# Minibinder variants against a DUF3108 domain-containing protein

A tryptophan on a strand marked the binding site of this target, a DUF3108 domain-containing protein from unclassified Elusimicrobiota. The site also took in phenylalanines and tyrosines from neighboring helices, strands and loops. The starting binder was a helical minibinder of 72 residues. All structures here were computer models, and all effects on binding were predicted from those models rather than measured.

Target sequence: MDFKKALFSAILLALSAVPLRAEEKMEYLAHPYSTLEASIVPDTVPVIKGWYKEYLEYEIYWGFMNVGSAYLQIDKIVTIDGLPAYHIVSGAKSSAFIRTFYTVSDVNESWLDVAGLYSRGYYKKIREGGYFTNEWVIFDNDVKTFRGEKMNKKRVISPVNGALPGPVNDVLSALYLVRTMELKPEGSQAITVNTKRNWDMTVKFRKREKESTAYGKFKCILVEPQLGDDGLFVAKQGKKMLVWITDDELHLPLILKAEIFIGSVTAKLVKRRVE

Starting binder sequence: MSRLRRFLYSFFYPSEVGRPYVDLVLRRAGDDEEVLLRLVRRFFELFSEARAETGDDSEEAFRRALRRLAAE

In the starting model, binder helix 1 lay against target W62, M65 and F97. Helix 3 ran past target F101 and Y102 toward E128 and Y131, and helix 4 rested on target F261. Each variant was made from the working design, meaning the best design up to that point, and compared with it.

## 1. R41K

Binder R41, in helix 3, hydrogen-bonded to the backbone of target T100 and lay against F101. The predicted change in binding for R41K was essentially none, and the mutation was not kept. The lysine only grazed T100 and F101, which suggested that the arginine's contacts contributed little.

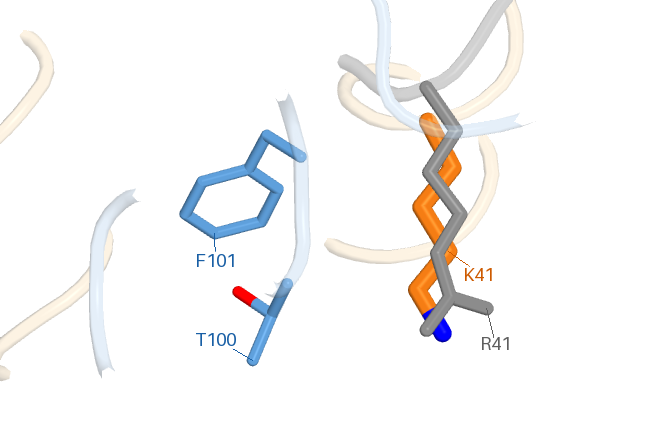
R41K beside target T100 and F101, with the old side chain in gray, the new one in orange and target residues in blue. Dashes in these pictures mark polar contacts in a single prediction; the text counts only contacts that most of the models share.

## 2. E59N

Binder E59, in helix 4, rested against target F261. For the E59N variant, binding was expected to be weaker than the working design's, so the glutamate stayed. The variant could not be placed reliably on the target, leaving no contacts to explain the loss.

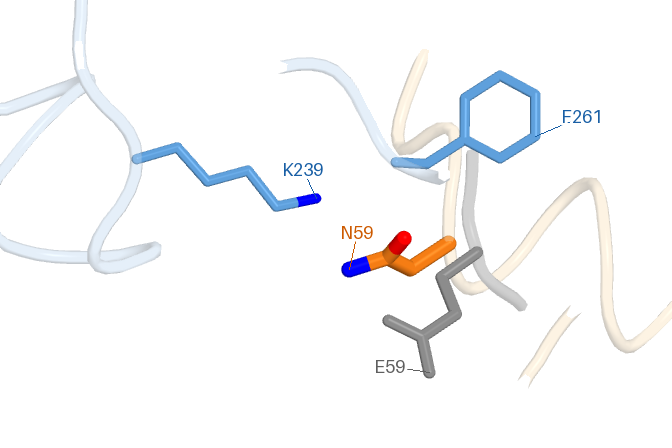
E59N with target K239 and F261.

## 3. S48T

Binder S48, in helix 3, lightly brushed target S16, V18, Y102, G129 and G130. Modelling indicated that S48T would probably compromise binding, and the serine was retained. No dependable bound arrangement emerged. Threonine adds a methyl group on the beta carbon, close to the backbone, so crowding was a possible but unconfirmed cause.

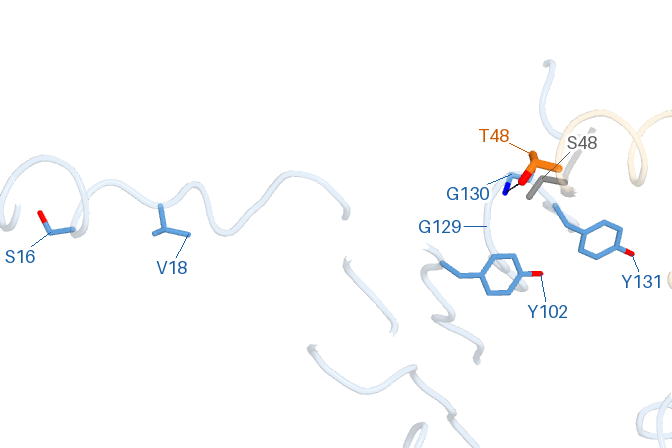
S48T among target S16, V18, Y102, G129, G130 and Y131.

## 4. R3L

Binder R3, in helix 1, lay against target F97. The R3L mutation did not appreciably alter the binder's predicted affinity and was not adopted. Leucine kept the F97 contact, and binder S48 settled against target G130. A more hydrophobic partner for F97 apparently offered no advantage at this position.

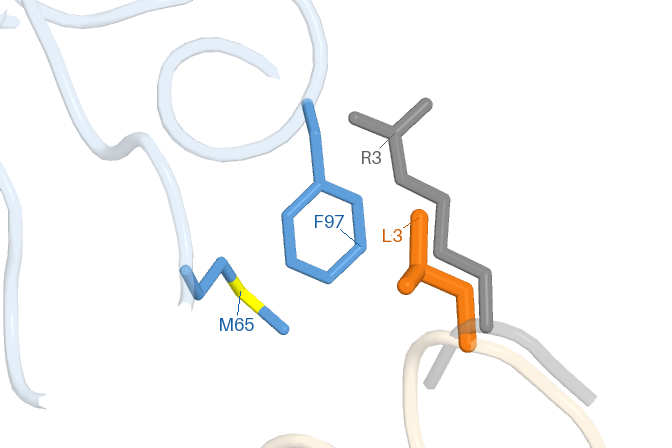
R3L near target M65 and F97.

## 5. F11I

Binder F11, in helix 1, contacted target W62, M65 and V67. The predicted effect of F11I was a large increase in binding, and this variant became the working design.

Isoleucine kept only the W62 contact. Elsewhere, binder S48 came against target G130, and binder D56 formed a salt bridge with target K5. Since the mutated residue itself touched less of the target, the smaller side chain may have helped by letting the whole binder seat better.

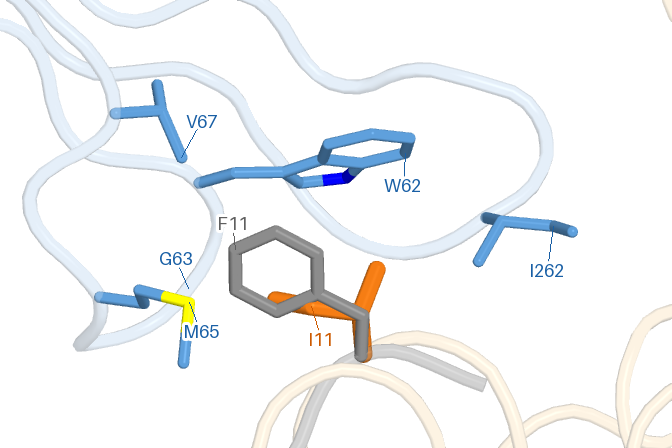
F11I with target W62, G63, M65, V67 and I262.

## 6. R3S

Binder R3 still leaned on target F97 in the new working design. For the R3S variant, expected binding was on par with that design's, and the arginine stayed. Even serine maintained contact with F97. Together with R3L, this suggested that neither length nor charge mattered much at position 3.

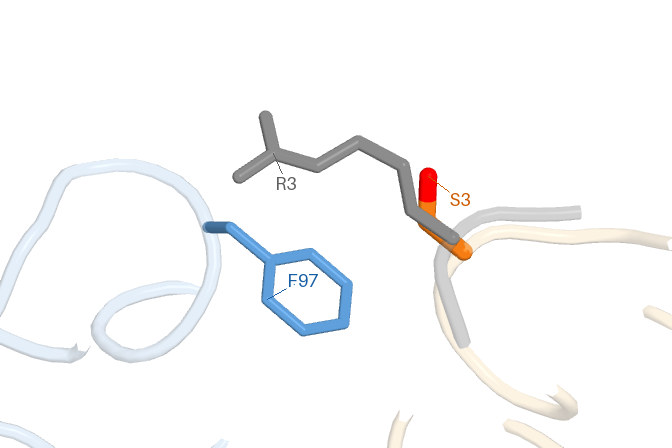
R3S beside target F97.

## 7. F7G/V40I/E59D

Binder F7, in helix 1, nestled among target W62, M65, F97, I98 and F101. Binder V40, in helix 3, touched target F101, and binder E59 touched target F261. Made together, F7G/V40I/E59D was predicted to impair binding severely, and none of these mutations was carried forward.

Glycine barely reached M65, whereas I40 and D59 kept their predecessors' partners. Binder S15, V17 and S48 lost their packing against target I262, F261 and G130, respectively, although binder D56 gained a hydrogen bond to target Y131. Removing an aromatic ring from a hydrophobic pocket was the likeliest cause, but this variant could not separate the effects of its mutations.

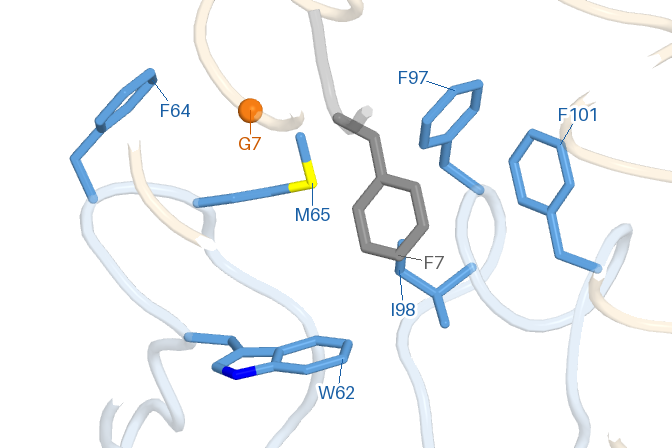
F7G among target W62, F64, M65, F97, I98 and F101.

## 8. S48D

In the working design, binder S48 sat against target G130 and hydrogen-bonded to its backbone. The S48D mutation left computed affinity about where it was and was not kept. Aspartate preserved both interactions, touched target G129 and added a hydrogen bond to target Y102. The cost of partly burying a charge may have offset these additions.

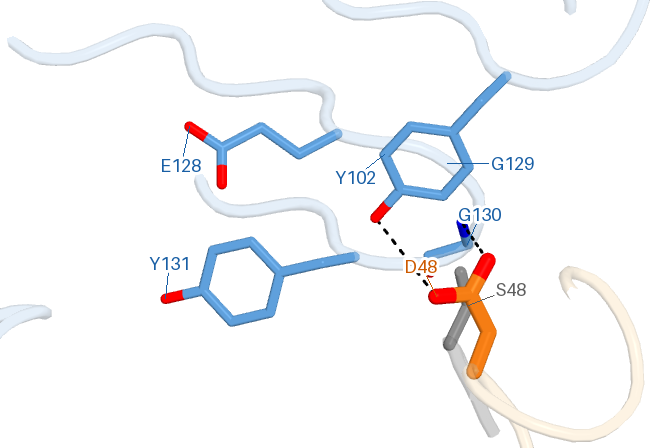
S48D with target Y102, E128, G129, G130 and Y131.

## 9. F44M

Binder F44, in helix 3, packed against target F101 and Y102. The predicted result of F44M was a decrease in binding, so the phenylalanine remained. Methionine held on to Y102 but not F101, and binder L4 lost its contact with target F97. A flexible chain probably could not span the neighboring aromatic residues as well as a broad, flat ring.

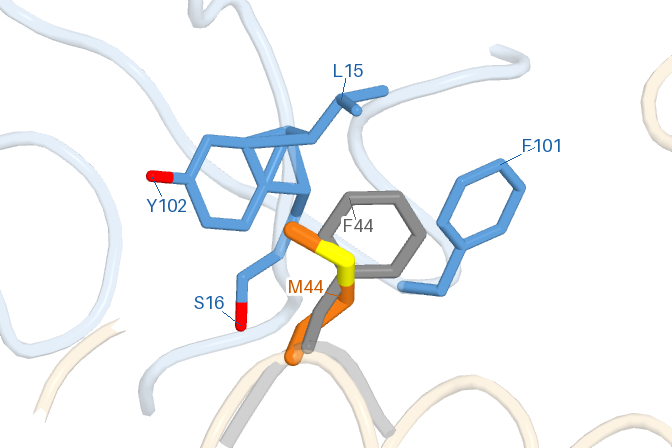
F44M near target L15, S16, F101 and Y102.

## 10. F62V

Binder F62, in helix 4, covered target loop residues F261 and I262. For the F62V variant, binding was expected to be far weaker than the working design's, and it was set aside.

Valine reached only F261, and the binder shifted on the target. Binder L4 parted from target F97, and the salt bridge between binder D56 and target K5 broke. The short side chain seemed unable to fill the space against this hydrophobic loop.

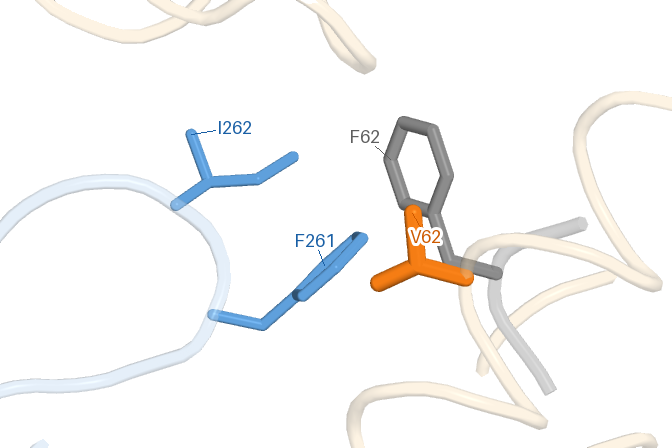
F62V beside target F261 and I262.

## 11. F7N

Binder F7 filled the pocket lined by target W62, M65, F97, I98 and F101. According to the model, F7N would probably weaken binding greatly, and the working design was left unchanged.

Asparagine touched only M65, and the binder moved. Its R3 and L4 came away from target F97, and L4 also left F101. Binder F47 and S48 gained contact with target Y102, and S48 with G129, evidently without making up the loss. This single mutation isolated the importance of F7, most likely because a small polar side chain suited the nonpolar pocket poorly.

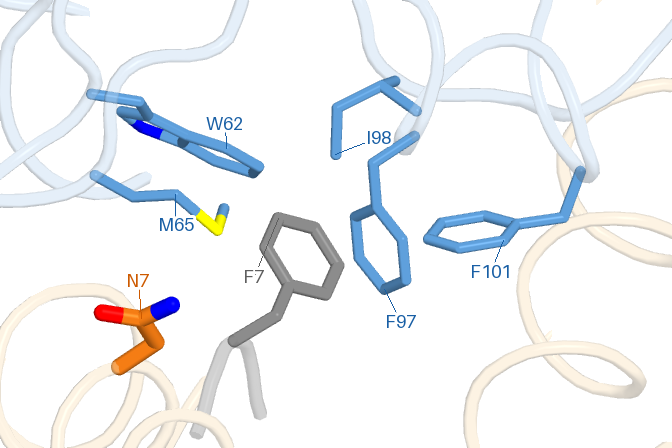
F7N among target W62, M65, F97, I98 and F101.

## 12. F62L

The ring of binder F62 lay across target F261 and I262. The F62L mutation lowered the binder's predicted affinity and was not taken forward.

Leucine touched both residues, and binder F47 gained a contact with F261. However, binder V17 and E59 lost theirs with F261, and binder D56 lost its salt bridge to target K5. Leucine was less damaging than valine, consistent with this loop favoring a large hydrophobic partner, perhaps specifically an aromatic one.

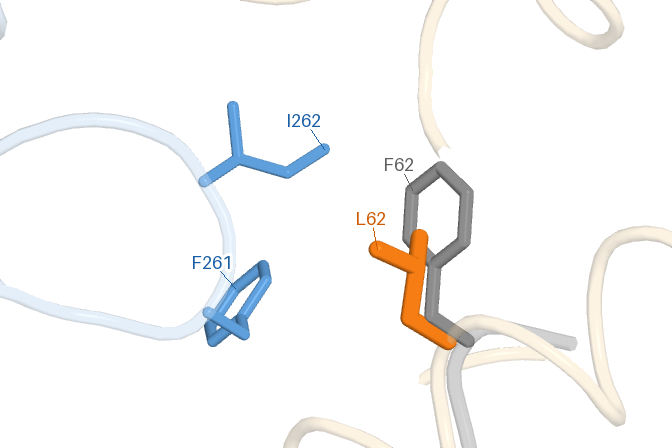
F62L beside target F261 and I262.

## 13. S48V

Binder S48 touched target G130 and made a hydrogen bond to its backbone. The computed effect of S48V was a large drop in binding, so the serine stayed.

Valine still contacted G130 but made no hydrogen bond. Binder R51 lost both its salt bridge to target E128 and its contact with Y131, and binder S15 left target I262. With aspartate tolerated and threonine unfavorable, position 48 appeared to need a polar side chain without a branch at the beta carbon. Valine met neither condition.

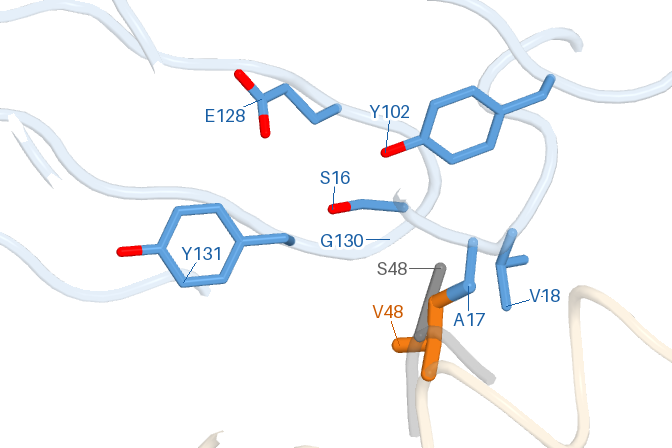
S48V with target S16, A17, V18, Y102, E128, G130 and Y131.

## 14. F44R

Binder F44 spanned the aromatic pair of target F101 and Y102. For the F44R variant, predicted binding fell far below the working design's, and the mutation was dropped.

Arginine touched target A17 and F101 and hydrogen-bonded to the backbone of R99, but gave up Y102. Binder L4 and L37 lost contact with target F97 and F101, respectively, and binder R41 lost its hydrogen bond to target T100. As with methionine, the missing ring probably mattered, and a charge in this hydrophobic cluster may have added to the penalty.

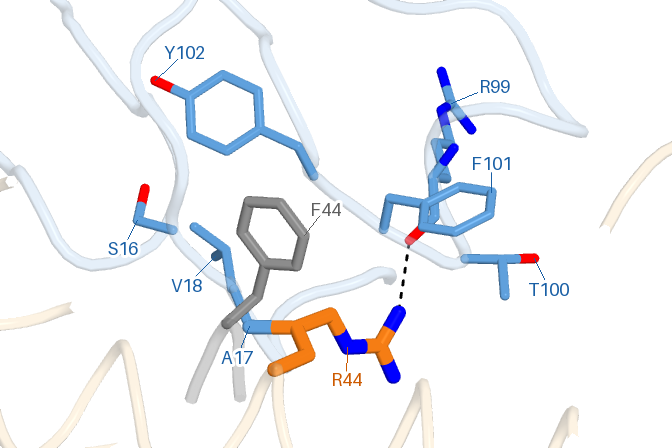
F44R with target S16, A17, V18, R99, T100, F101 and Y102.

## 15. D56N

Binder D56, in the loop between helices 3 and 4, lay against target K5 and formed a salt bridge with it. Modelling indicated that D56N would probably improve binding, and it joined F11I in the working design.

Asparagine gave up the salt bridge but stayed against K5 and also reached target Y131. A neutral amide may have been easier to accommodate beside that ring than a carboxylate. The result also suggested that losing this salt bridge was not the main problem in the F62 variants.

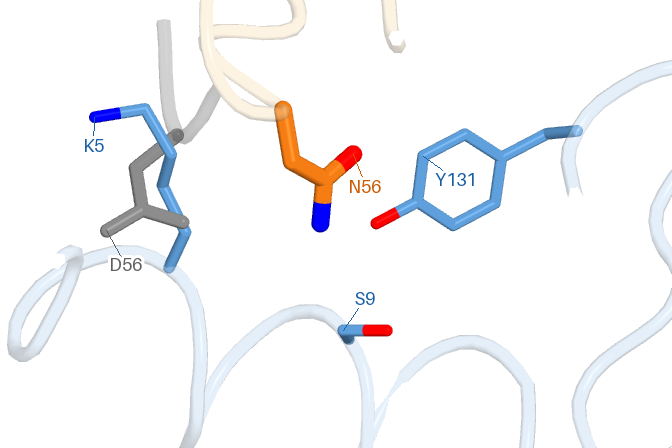
D56N near target K5, S9 and Y131, with the old binder laid onto the new pose.

## 16. S10G/E49D/A52T

Binder S10, in helix 1, skimmed target M65. In helix 3, binder E49 had no consistent target contact, and A52 just reached target Y131. Together, S10G/E49D/A52T increased the binder's predicted affinity, and all three mutations were kept.

Binder D49 formed a salt bridge with target K153. Binder G10 made only glancing contact with target F64, as did T52 with target Y131 and K153. The salt bridge was a plausible source of the gain, but none of these mutations was tested alone.

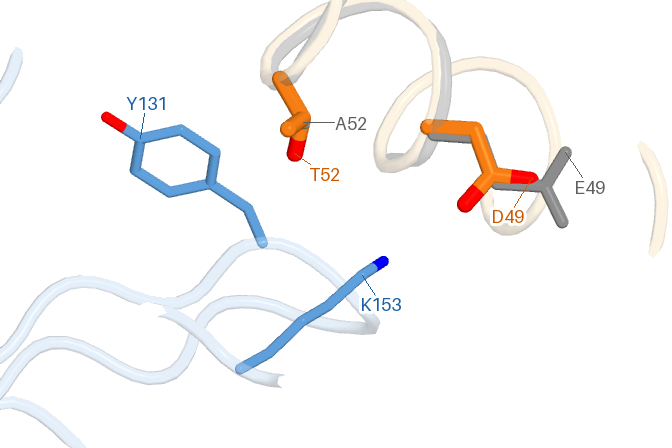
A52T and E49D with target Y131 and K153.

## The final design

The best design overall was F11I/D56N/S10G/E49D/A52T, which had a confidently modelled interface and was predicted to bind far better than the starting binder.

Final binder sequence: MSRLRRFLYGIFYPSEVGRPYVDLVLRRAGDDEEVLLRLVRRFFELFSDARTETGNDSEEAFRRALRRLAAE

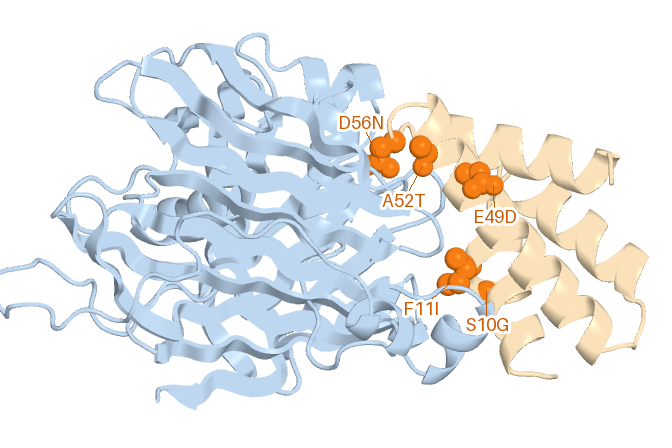
The final complex, with the target in pale blue, the binder in pale orange and side chains that differ from the start as orange spheres.

## What this target wants from a binder

The predictions favored an interface carried by three binder phenylalanines: F7 in the pocket of target W62, M65, F97, I98 and F101; F44 against target F101 and Y102; and F62 on target F261 and I262. Every smaller, more flexible or charged replacement tried at these positions weakened predicted binding. Bulk was not favored everywhere, however, since isoleucine did far better than phenylalanine at binder position 11, beside target W62.

Along the target stretch from E128 to Y131, the predictions favored serine or aspartate at binder position 48 and neutral asparagine at 56. Aspartate at 49, facing target K153, was favored as part of a set with G10 and T52. Binder positions 3 and 41 tolerated the substitutions tried. The changes to avoid were loss of any of the three anchoring rings, beta-branched residues at 48 and, for reasons the models left unclear, asparagine at 59.